# Fitting a minibinder to a DUF3842 family protein

The binder covers a surface made mostly of loops and helices, where aromatic and aliphatic side chains lie among polar groups. This surface belongs to the target, a DUF3842 family protein from Coprobacillaceae. The 77-residue minibinder meets it with its first helix, several strands and a loop.

Target sequence, possibly one domain of the protein: MVAMIKNEILVIDGQGGGLGKSIIETIKKHFPDCFIIGVGTNATATSSLKKGGADAIATGENAVVYNAKKASIIIGPIGIAFANSMYGEISPMMAYAVNESEAVKYFIPMAQSKAKIVGVKNQTMNDYLNDLIDLLK

Starting binder: MKVYDVSAEEMEAAIEENEVLSIPIVEINGRRAIMARLKDPDGNIFVLLDFFDGEIVVVDRDASIEEIDFALRRRNS

Predicted complex (target, then binder):
Amino acid sequence: MVAMIKNEILVIDGQGGGLGKSIIETIKKHFPDCFIIGVGTNATATSSLKKGGADAIATGENAVVYNAKKASIIIGPIGIAFANSMYGEISPMMAYAVNESEAVKYFIPMAQSKAKIVGVKNQTMNDYLNDLIDLLK
Amino acid sequence: MKVYDVSAEEMEAAIEENEVLSIPIVEINGRRAIMARLKDPDGNIFVLLDFFDGEIVVVDRDASIEEIDFALRRRNS
């Protein structure tokens, strides 16, 4: 039995929820007994988090604020820590709550401009997810 | 020290393309902001301020809160 899996994990995402879905799928593959709360900034993101295997889901600003106060670990795209990111889907209150939380934070840096570097490969999503799993162990 | 106004999209690019060293919440002249210290690929440190009222600025060096406050007041005067 591994004690490091006891903590409640909060995954937050916006827009289409694709990264959040991948995060949850990867965590559940390696830590199938962990409990994951998925909170989307919008219904589409929340649906993706549920499809990824979240044990509980919620949507919206208050859900982010409420659950960020209670989480042991917060995971998501780095934009969840910055006000007005994701084309405004991350409100100042959401960003504040994420940053003020006592949870350990693991942010995935996904660059919107990665297509501008033709012929040079950035770290892939799978690489980030593998690094995340190592940090959770 | 130069202070640049940036969009939320430019902020997002900056935080994704540079190493984020810290992101404390600070207060500057009564305004709260996320103060990100960023390290570019050349190792230079610069600062991004994401104010909760919607203003976002980049400072081209590792400036203190006092230095930033002074620069912002001068720019707006």
């Amino acid at each position: 039995m591994v004690a490091m899996i006891k903590n409640e994990i909060l995954v937050i995402d916006g827009q289409g929820g694709g990264l959040g879905k991948s995060i949850i799928e990867t965590i559940k593959k390696h830590f199938p007994d962990c409990f994951i709360i998925g909170v989307g900034t919008n219904a589409t993101a929340t649906s993706s988090l549920k499809k990824g295997g979240a044990d509980a889901i919620a949507t919206g600003e208050n859900a982010v604020v409420y659950n960020a106060k209670k989480a042991s670990i917060i995971i998501g795209p780095i934009g969840i820590a910055f006000a007005n990111s994701m084309y405004g889907e991350i409100s100042p209150m959401m960003a504040y709550a994420v940053n003020e939380s006592e949870a350990v934070k693991y942010f995935i840096p996904m660059a919107q401009s990665k297509a501008k570097i033709v012929g040079v490969k950035n770290q892939t999503m799978n690489d980030y997810l593998n690094d995340l799993i190592d940090l959770l162990k | 020290m130069k202070v640049y106004d940036v969009s939320a999209e430019e902020m997002e690019a900056a935080i994704e393309e540079n190493e984020v060293l810290s992101i404390p919440i600070v207060e500057i002249n009564g305004r709260r902001a996320i103060m990100a210290r960023l390290k570019d690929p050349d190792g230079n440190i610069f600062v991004l301020l994401d104010f909760f009222d919607g203003e976002i600025v980049v400072v081209d060096r590792d400036a203190s809160i006092e230095e930033i406050d002074f620069a912002l007041r001068r720019r707006n005067s």

All structures and changes in binding described here come from computation, and none has been measured. Each trial makes one or more replacements in the parent, meaning the best binder design up to that point.

## The second strand and the first helix

Trial 1. What does I25E do in the binder's second strand?

Result: It is predicted to be very harmful, and the parent stays. Ile25 rests against the target's Tyr96, Asn99 and Glu100, whereas the glutamate variant cannot be placed reliably on the target. A likely reason is that it trades a hydrophobic surface for a negative charge beside Glu100.

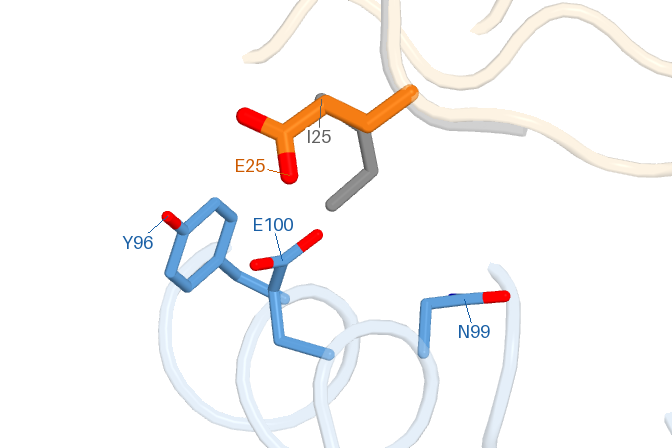
I25E laid onto the parent's pose near target Tyr96, Asn99 and Glu100, with the old side chain gray, the new one orange and target residues blue. Only one of the repeated predictions is pictured each time, with dashes for its possible hydrogen bonds; the description keeps to bonds found in a majority of the models.

Trial 2. How does E9R, a charge reversal in the first helix, fare?

Result: The replacement is predicted to be harmless, but brings no gain and is not kept. Glutamate and arginine both lie against target Tyr87, suggesting that this contact cares little about the sign of the charge.

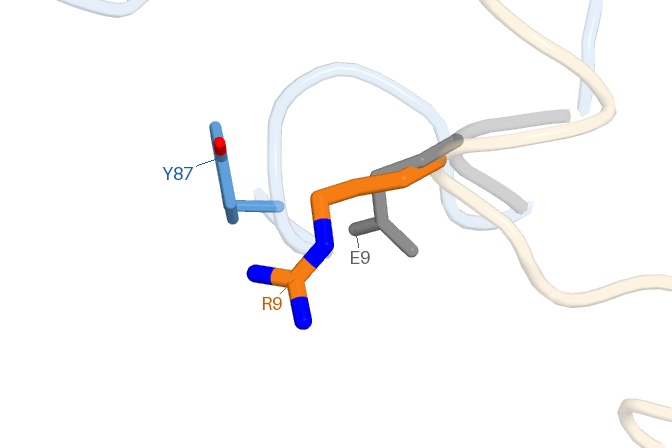
E9R beside target Tyr87.

Trial 3. What follows from I15M, farther along that helix?

Result: It is predicted to weaken binding, so Ile15 stays. Both side chains touch the target's Ile78 and Phe82, leaving the loss unexplained by the contacts. Branched isoleucine may fit these hydrophobic neighbours better than flexible methionine.

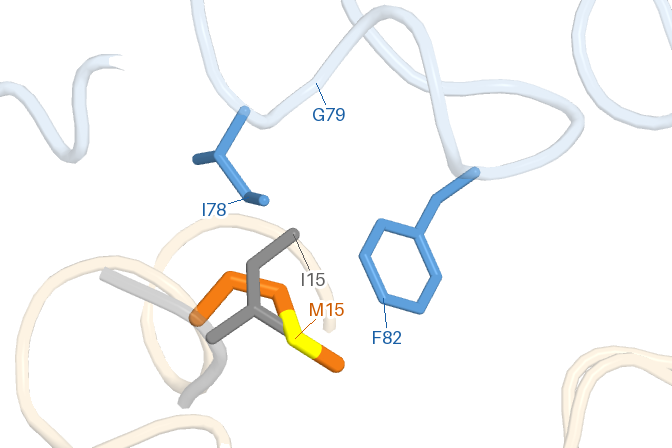
I15M with target Ile78, Gly79 and Phe82.

Trial 4. What happens when E12D shortens an acidic side chain in the helix?

Result: This is predicted to strengthen binding, and the variant becomes the parent. Like Glu12, Asp12 touches target Ser85 and hydrogen-bonds to the backbone of target Met86, but it adds a hydrogen bond to Ser85. Binder Met11 now reaches Ser85 too. The shorter side chain seems to hold its carboxylate at a better distance from this loop.

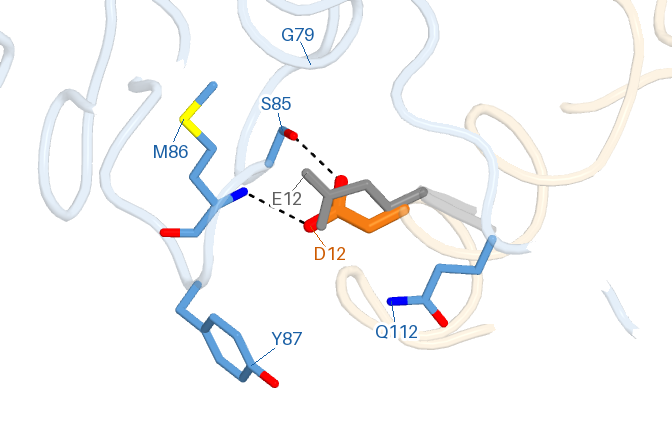
E12D near target Ser85, Met86 and Tyr87.

Trial 5. What is the effect of E16N, one helical turn later?

Result: The replacement is predicted to be helpful and is carried forward. Glu16 leans on target Met110, and its main chain hydrogen-bonds to that of target Ala111. Asn16 keeps the Met110 contact and bonds to Met110's backbone instead, while binder Val20 regains a contact with target Ile78. A compact, neutral amide, able to donate and accept hydrogen bonds, plausibly suits this stretch of backbone.

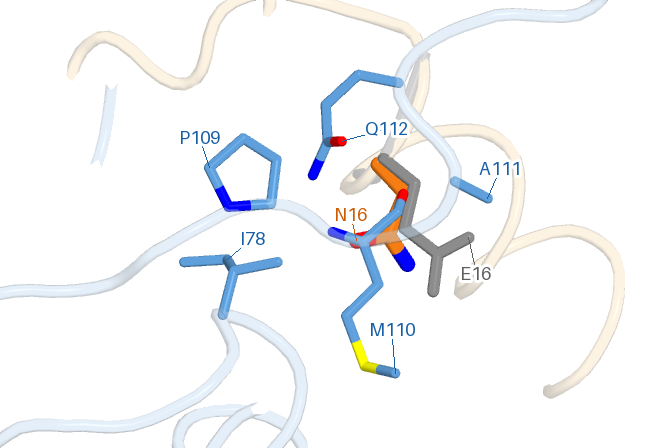
E16N with target Ile78, Met110, Ala111 and Gln112.

Trial 6. What comes of I23V in the second strand?

Result: Binding is predicted to weaken, and Ile23 is retained. Isoleucine spans the target's Phe82 and Phe107, while valine, one carbon smaller, reaches only Phe82. Losing the second aromatic ring probably accounts for the difference.

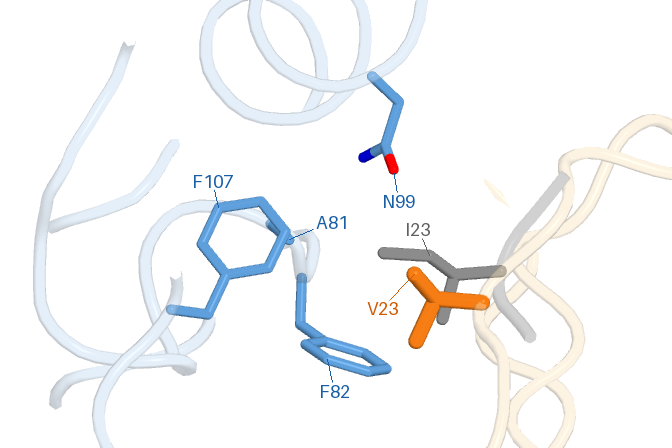
I23V near target Phe82 and Phe107.

## The helix's polar positions and the sheet

Trial 7. How does the design respond to D12R in the helix?

Result: The replacement is predicted to be harmful and is dropped. Arg12 gives up aspartate's hydrogen bonds to target Ser85 and Met86 and only grazes target Tyr87 and Gln112. Elsewhere, binder Glu9 and Phe52 gain hydrogen bonds, but binder Arg32 loses its bond to target Tyr96, and binder Ala8 leaves target Asn84. A long, positive side chain appears ill suited to a site that holds a short acid.

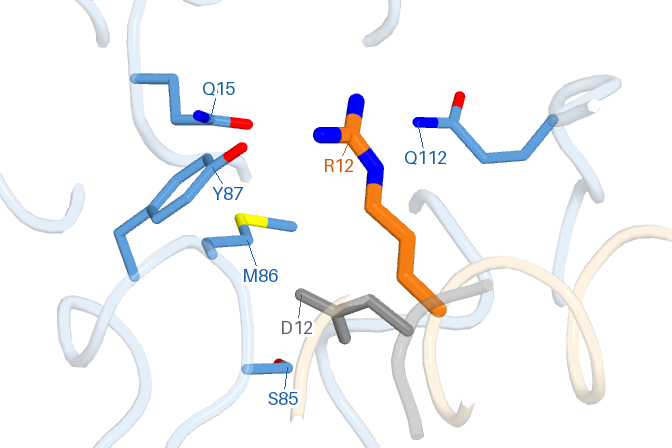
D12R with target Ser85, Met86, Tyr87 and Gln112.

Trial 8. What do D12E in the helix and R32L in the third strand do together?

Result: The pair is predicted to weaken binding, and neither is kept. Glu12 retains the bond to target Met86's backbone but loses the one to target Ser85. Arg32 lies along target Tyr96 and hydrogen-bonds to it, whereas Leu32 hardly reaches it. Trial 4 suggests that glutamate contributes to the loss, but leucine's share is unknown.

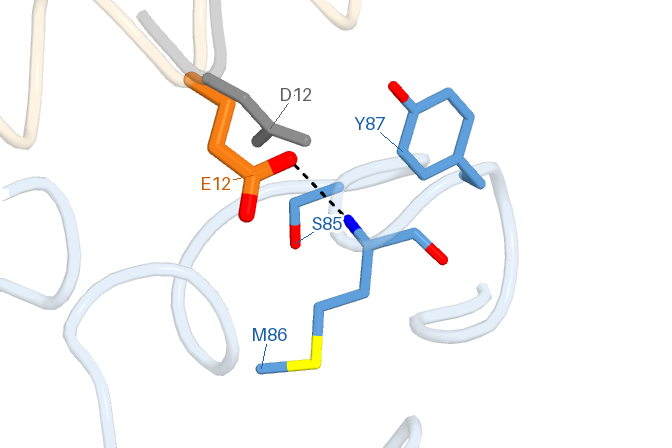
D12E beside target Ser85, Met86 and Tyr87.

Trial 9. What about N16W, which puts an aromatic side chain on the helix?

Result: It is predicted to weaken binding greatly, so Asn16 stays. Tryptophan still touches target Met110 but lacks the hydrogen bond to its backbone. That loss, perhaps with the difficulty of housing a bulky ring, may explain the drop.

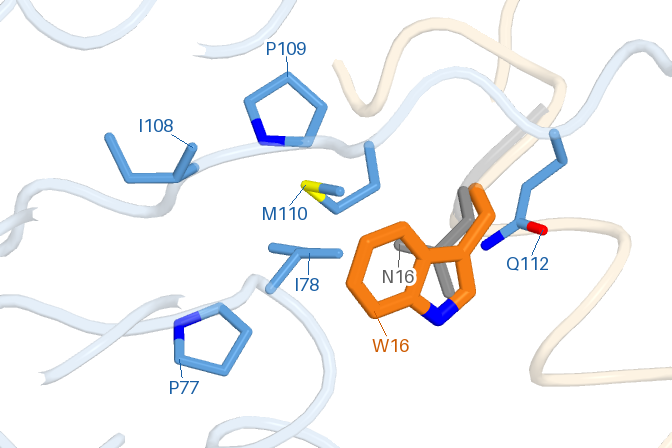
N16W among target Ile78, Pro109, Met110 and Gln112.

Trial 10. How do P24R in the second strand and D50N in the fourth fare as a pair?

Result: Together they are predicted to be helpful, and both enter the parent. Position 24 has no lasting contact with the target before or after. Asn50, like aspartate, touches target Phe82 and Ala83 and hydrogen-bonds to the Ala83 backbone, so the contacts do not explain the gain. Removing proline might steady the strand, and removing a charge might suit the hydrophobic surroundings, but neither replacement is tested alone.

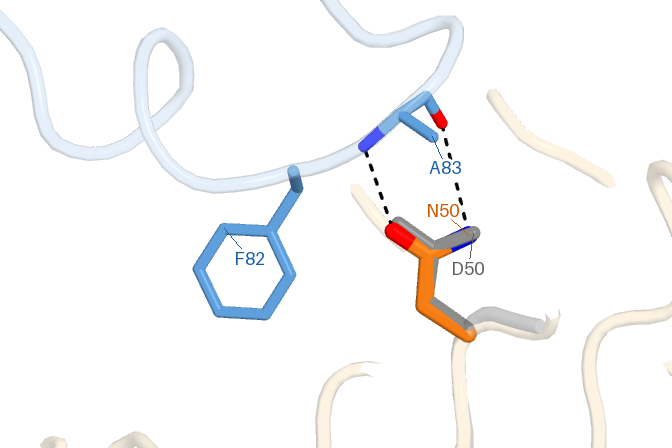
D50N next to target Phe82 and Ala83.

Trial 11. What happens with E17K in the helix plus I25A in the second strand?

Result: This combination is predicted to be harmful, leaving the parent unchanged. Lys17 loses glutamate's contact with target Gln112. Ala25 no longer reaches target Tyr96 and merely brushes Asn99 and Glu100. Binder Ile23 and Ile34 pick up contacts with target Ile78 and Asn99, respectively. A need for hydrophobic bulk at position 25 would agree with trial 1, though either replacement could be responsible.

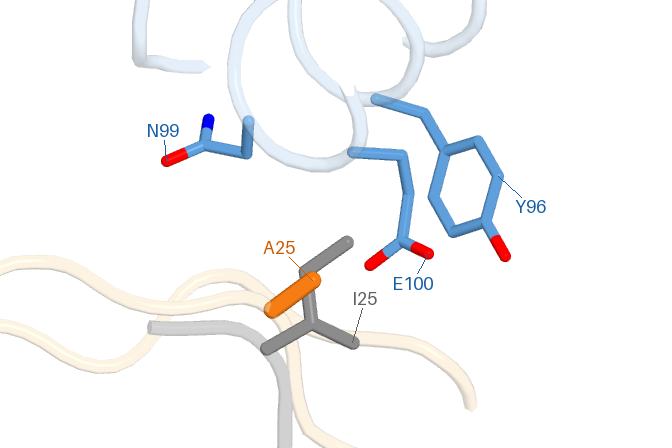
I25A with target Tyr96, Asn99 and Glu100.

## The first strand and the helix's far end

Trial 12. What does D5Q change in the first strand?

Result: It is predicted to leave binding about the same and is not adopted. Neither aspartate nor glutamine makes a persistent contact with the target, which probably explains the indifference.

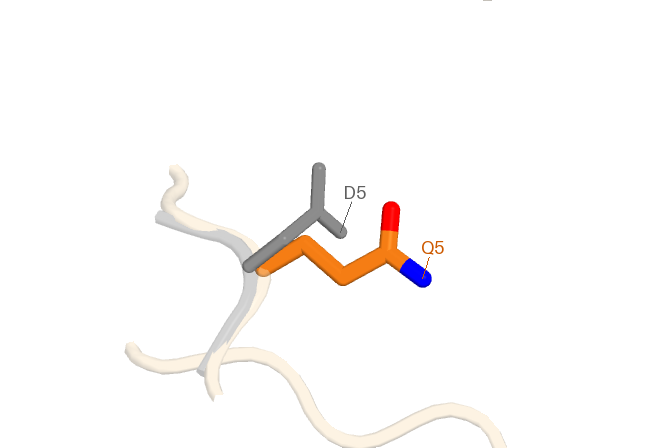
D5Q, with no target residue close enough to be drawn.

Trial 13. What follows when E17G removes a side chain from the helix?

Result: The replacement is predicted to be harmless, with no gain, so the parent keeps Glu17. Glycine loses the contact with target Gln112 and only skims target Ile117 and Val120. Glutamate's contact therefore seems to contribute little.

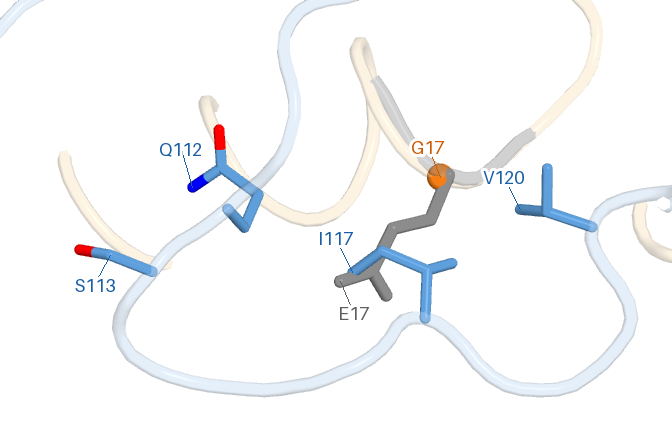
E17G near target Gln112, Ser113, Ile117 and Val120.

## Around target Phe82 and the rim

Trial 14. What is the effect of N50Y in the fourth strand?

Result: It is predicted to be very harmful, and Asn50 remains. Asparagine sits against target Phe82 and Ala83 and bonds to the latter's backbone. The tyrosine variant yields no trustworthy arrangement of the complex, so its contacts are unknown. Its ring may be too large for a place that accepts aspartate or asparagine.

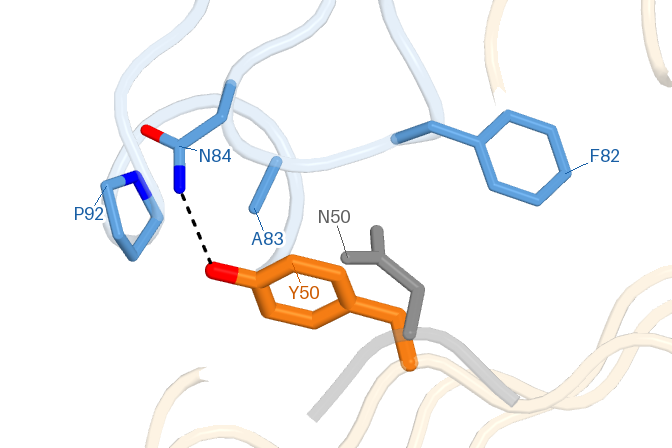
N50Y with target Phe82, Ala83, Asn84 and Pro92.

Trial 15. How does M11R in the helix turn out?

Result: It is predicted to weaken binding and is set aside. Arg11 keeps methionine's contacts with target Phe82 and Ser85 and adds hydrogen bonds to the backbone of target Ala83 and Asn84. However, binder Ala8 and Glu9 lose touch with target Asn84 and Tyr87, and binder Asp12 loses its bond to Ser85. The new bonds apparently do not repay the disturbance along the helix, or the cost of a charge beside Phe82.

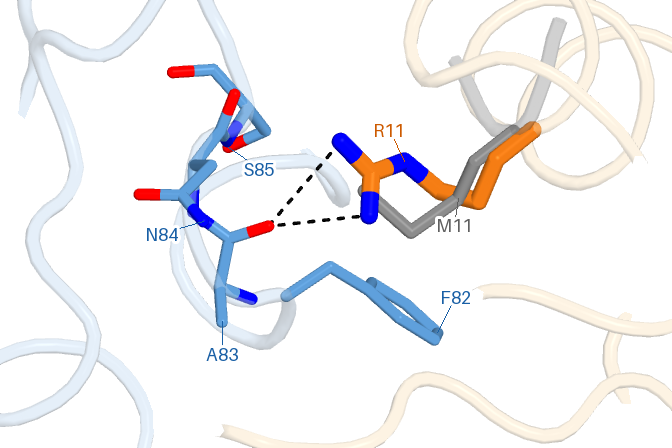
M11R beside target Phe82, Ala83, Asn84 and Ser85.

Trial 16. What does A13E, which adds an acid to the helix, do?

Result: Its predicted effect is neutral, and Ala13 stays. Alanine has no consistent target contact, and glutamate comes only just within reach of target Lys114. Opposite charges that meet so lightly seem to add little.

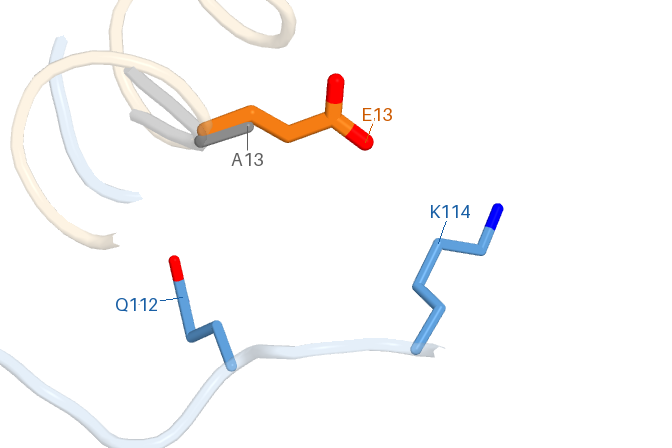
A13E near target Gln112 and Lys114.

Trial 17. What comes of F52W in a binder loop?

Result: The replacement is predicted to be harmless but no better, and it is not kept. Tryptophan preserves phenylalanine's contacts with target Pro92 and Tyr96 and adds Met93, while binder Ile34 reaches target Ala95. Either ring appears adequate here.

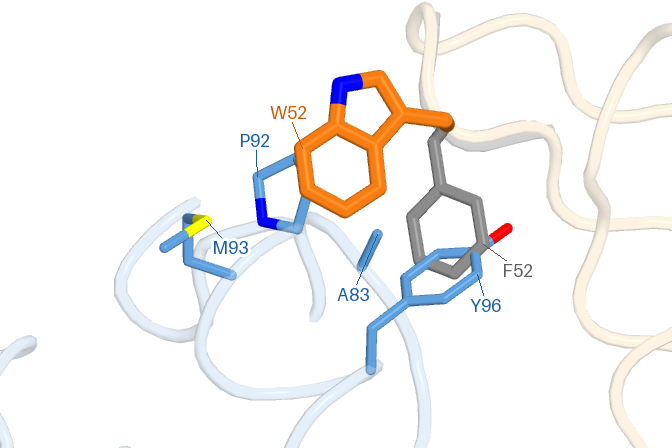
F52W with target Pro92, Met93 and Tyr96.

## The whole interface

The best design is the parent from trial 10. It carries E12D, E16N, P24R and D50N and is predicted to bind far better than the starting binder, with a confidently modelled interface.

Final binder: MKVYDVSAEEMDAAINENEVLSIRIVEINGRRAIMARLKDPDGNIFVLLNFFDGEIVVVDRDASIEEIDFALRRRNS

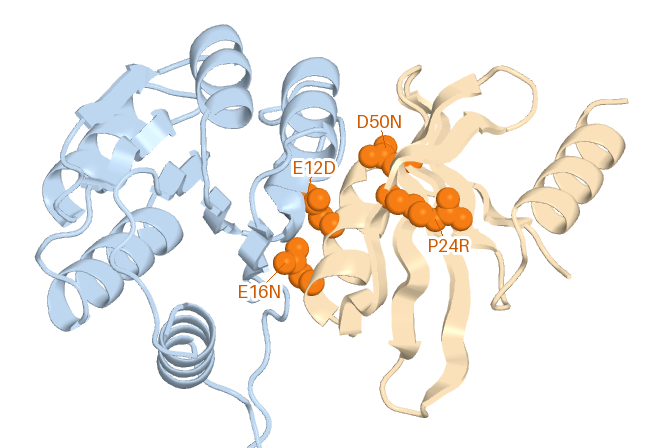
The final complex, with the target pale blue, the binder pale orange and side chains that differ from the start as orange spheres.

What does this target want from a binder?

The predictions favor hydrophobic cover for target Phe82 and its neighbours Ile78 and Phe107, supplied by binder Met11, Ile15, Val20, Ile23, Ile34, Ala36 and Leu48. Isoleucine is preferred over methionine at position 15 and over valine at 23. Around target Tyr96, the favored design places Ile25, Arg32 and an aromatic ring at 52.

Where the binder meets the target's loop backbone, the predictions favor short hydrogen-bonding side chains: Asp12 at target Ser85 and Met86, Asn16 at target Met110, and Asn50 at target Ala83, although Asn50's advantage is seen only together with Arg24. Binder positions 5, 9, 13 and 17 tolerate the single replacements tried. The predictions argue against longer side chains at 12 and arginine at 11, and most strongly against glutamate at 25 and large aromatic rings at 16 or 50.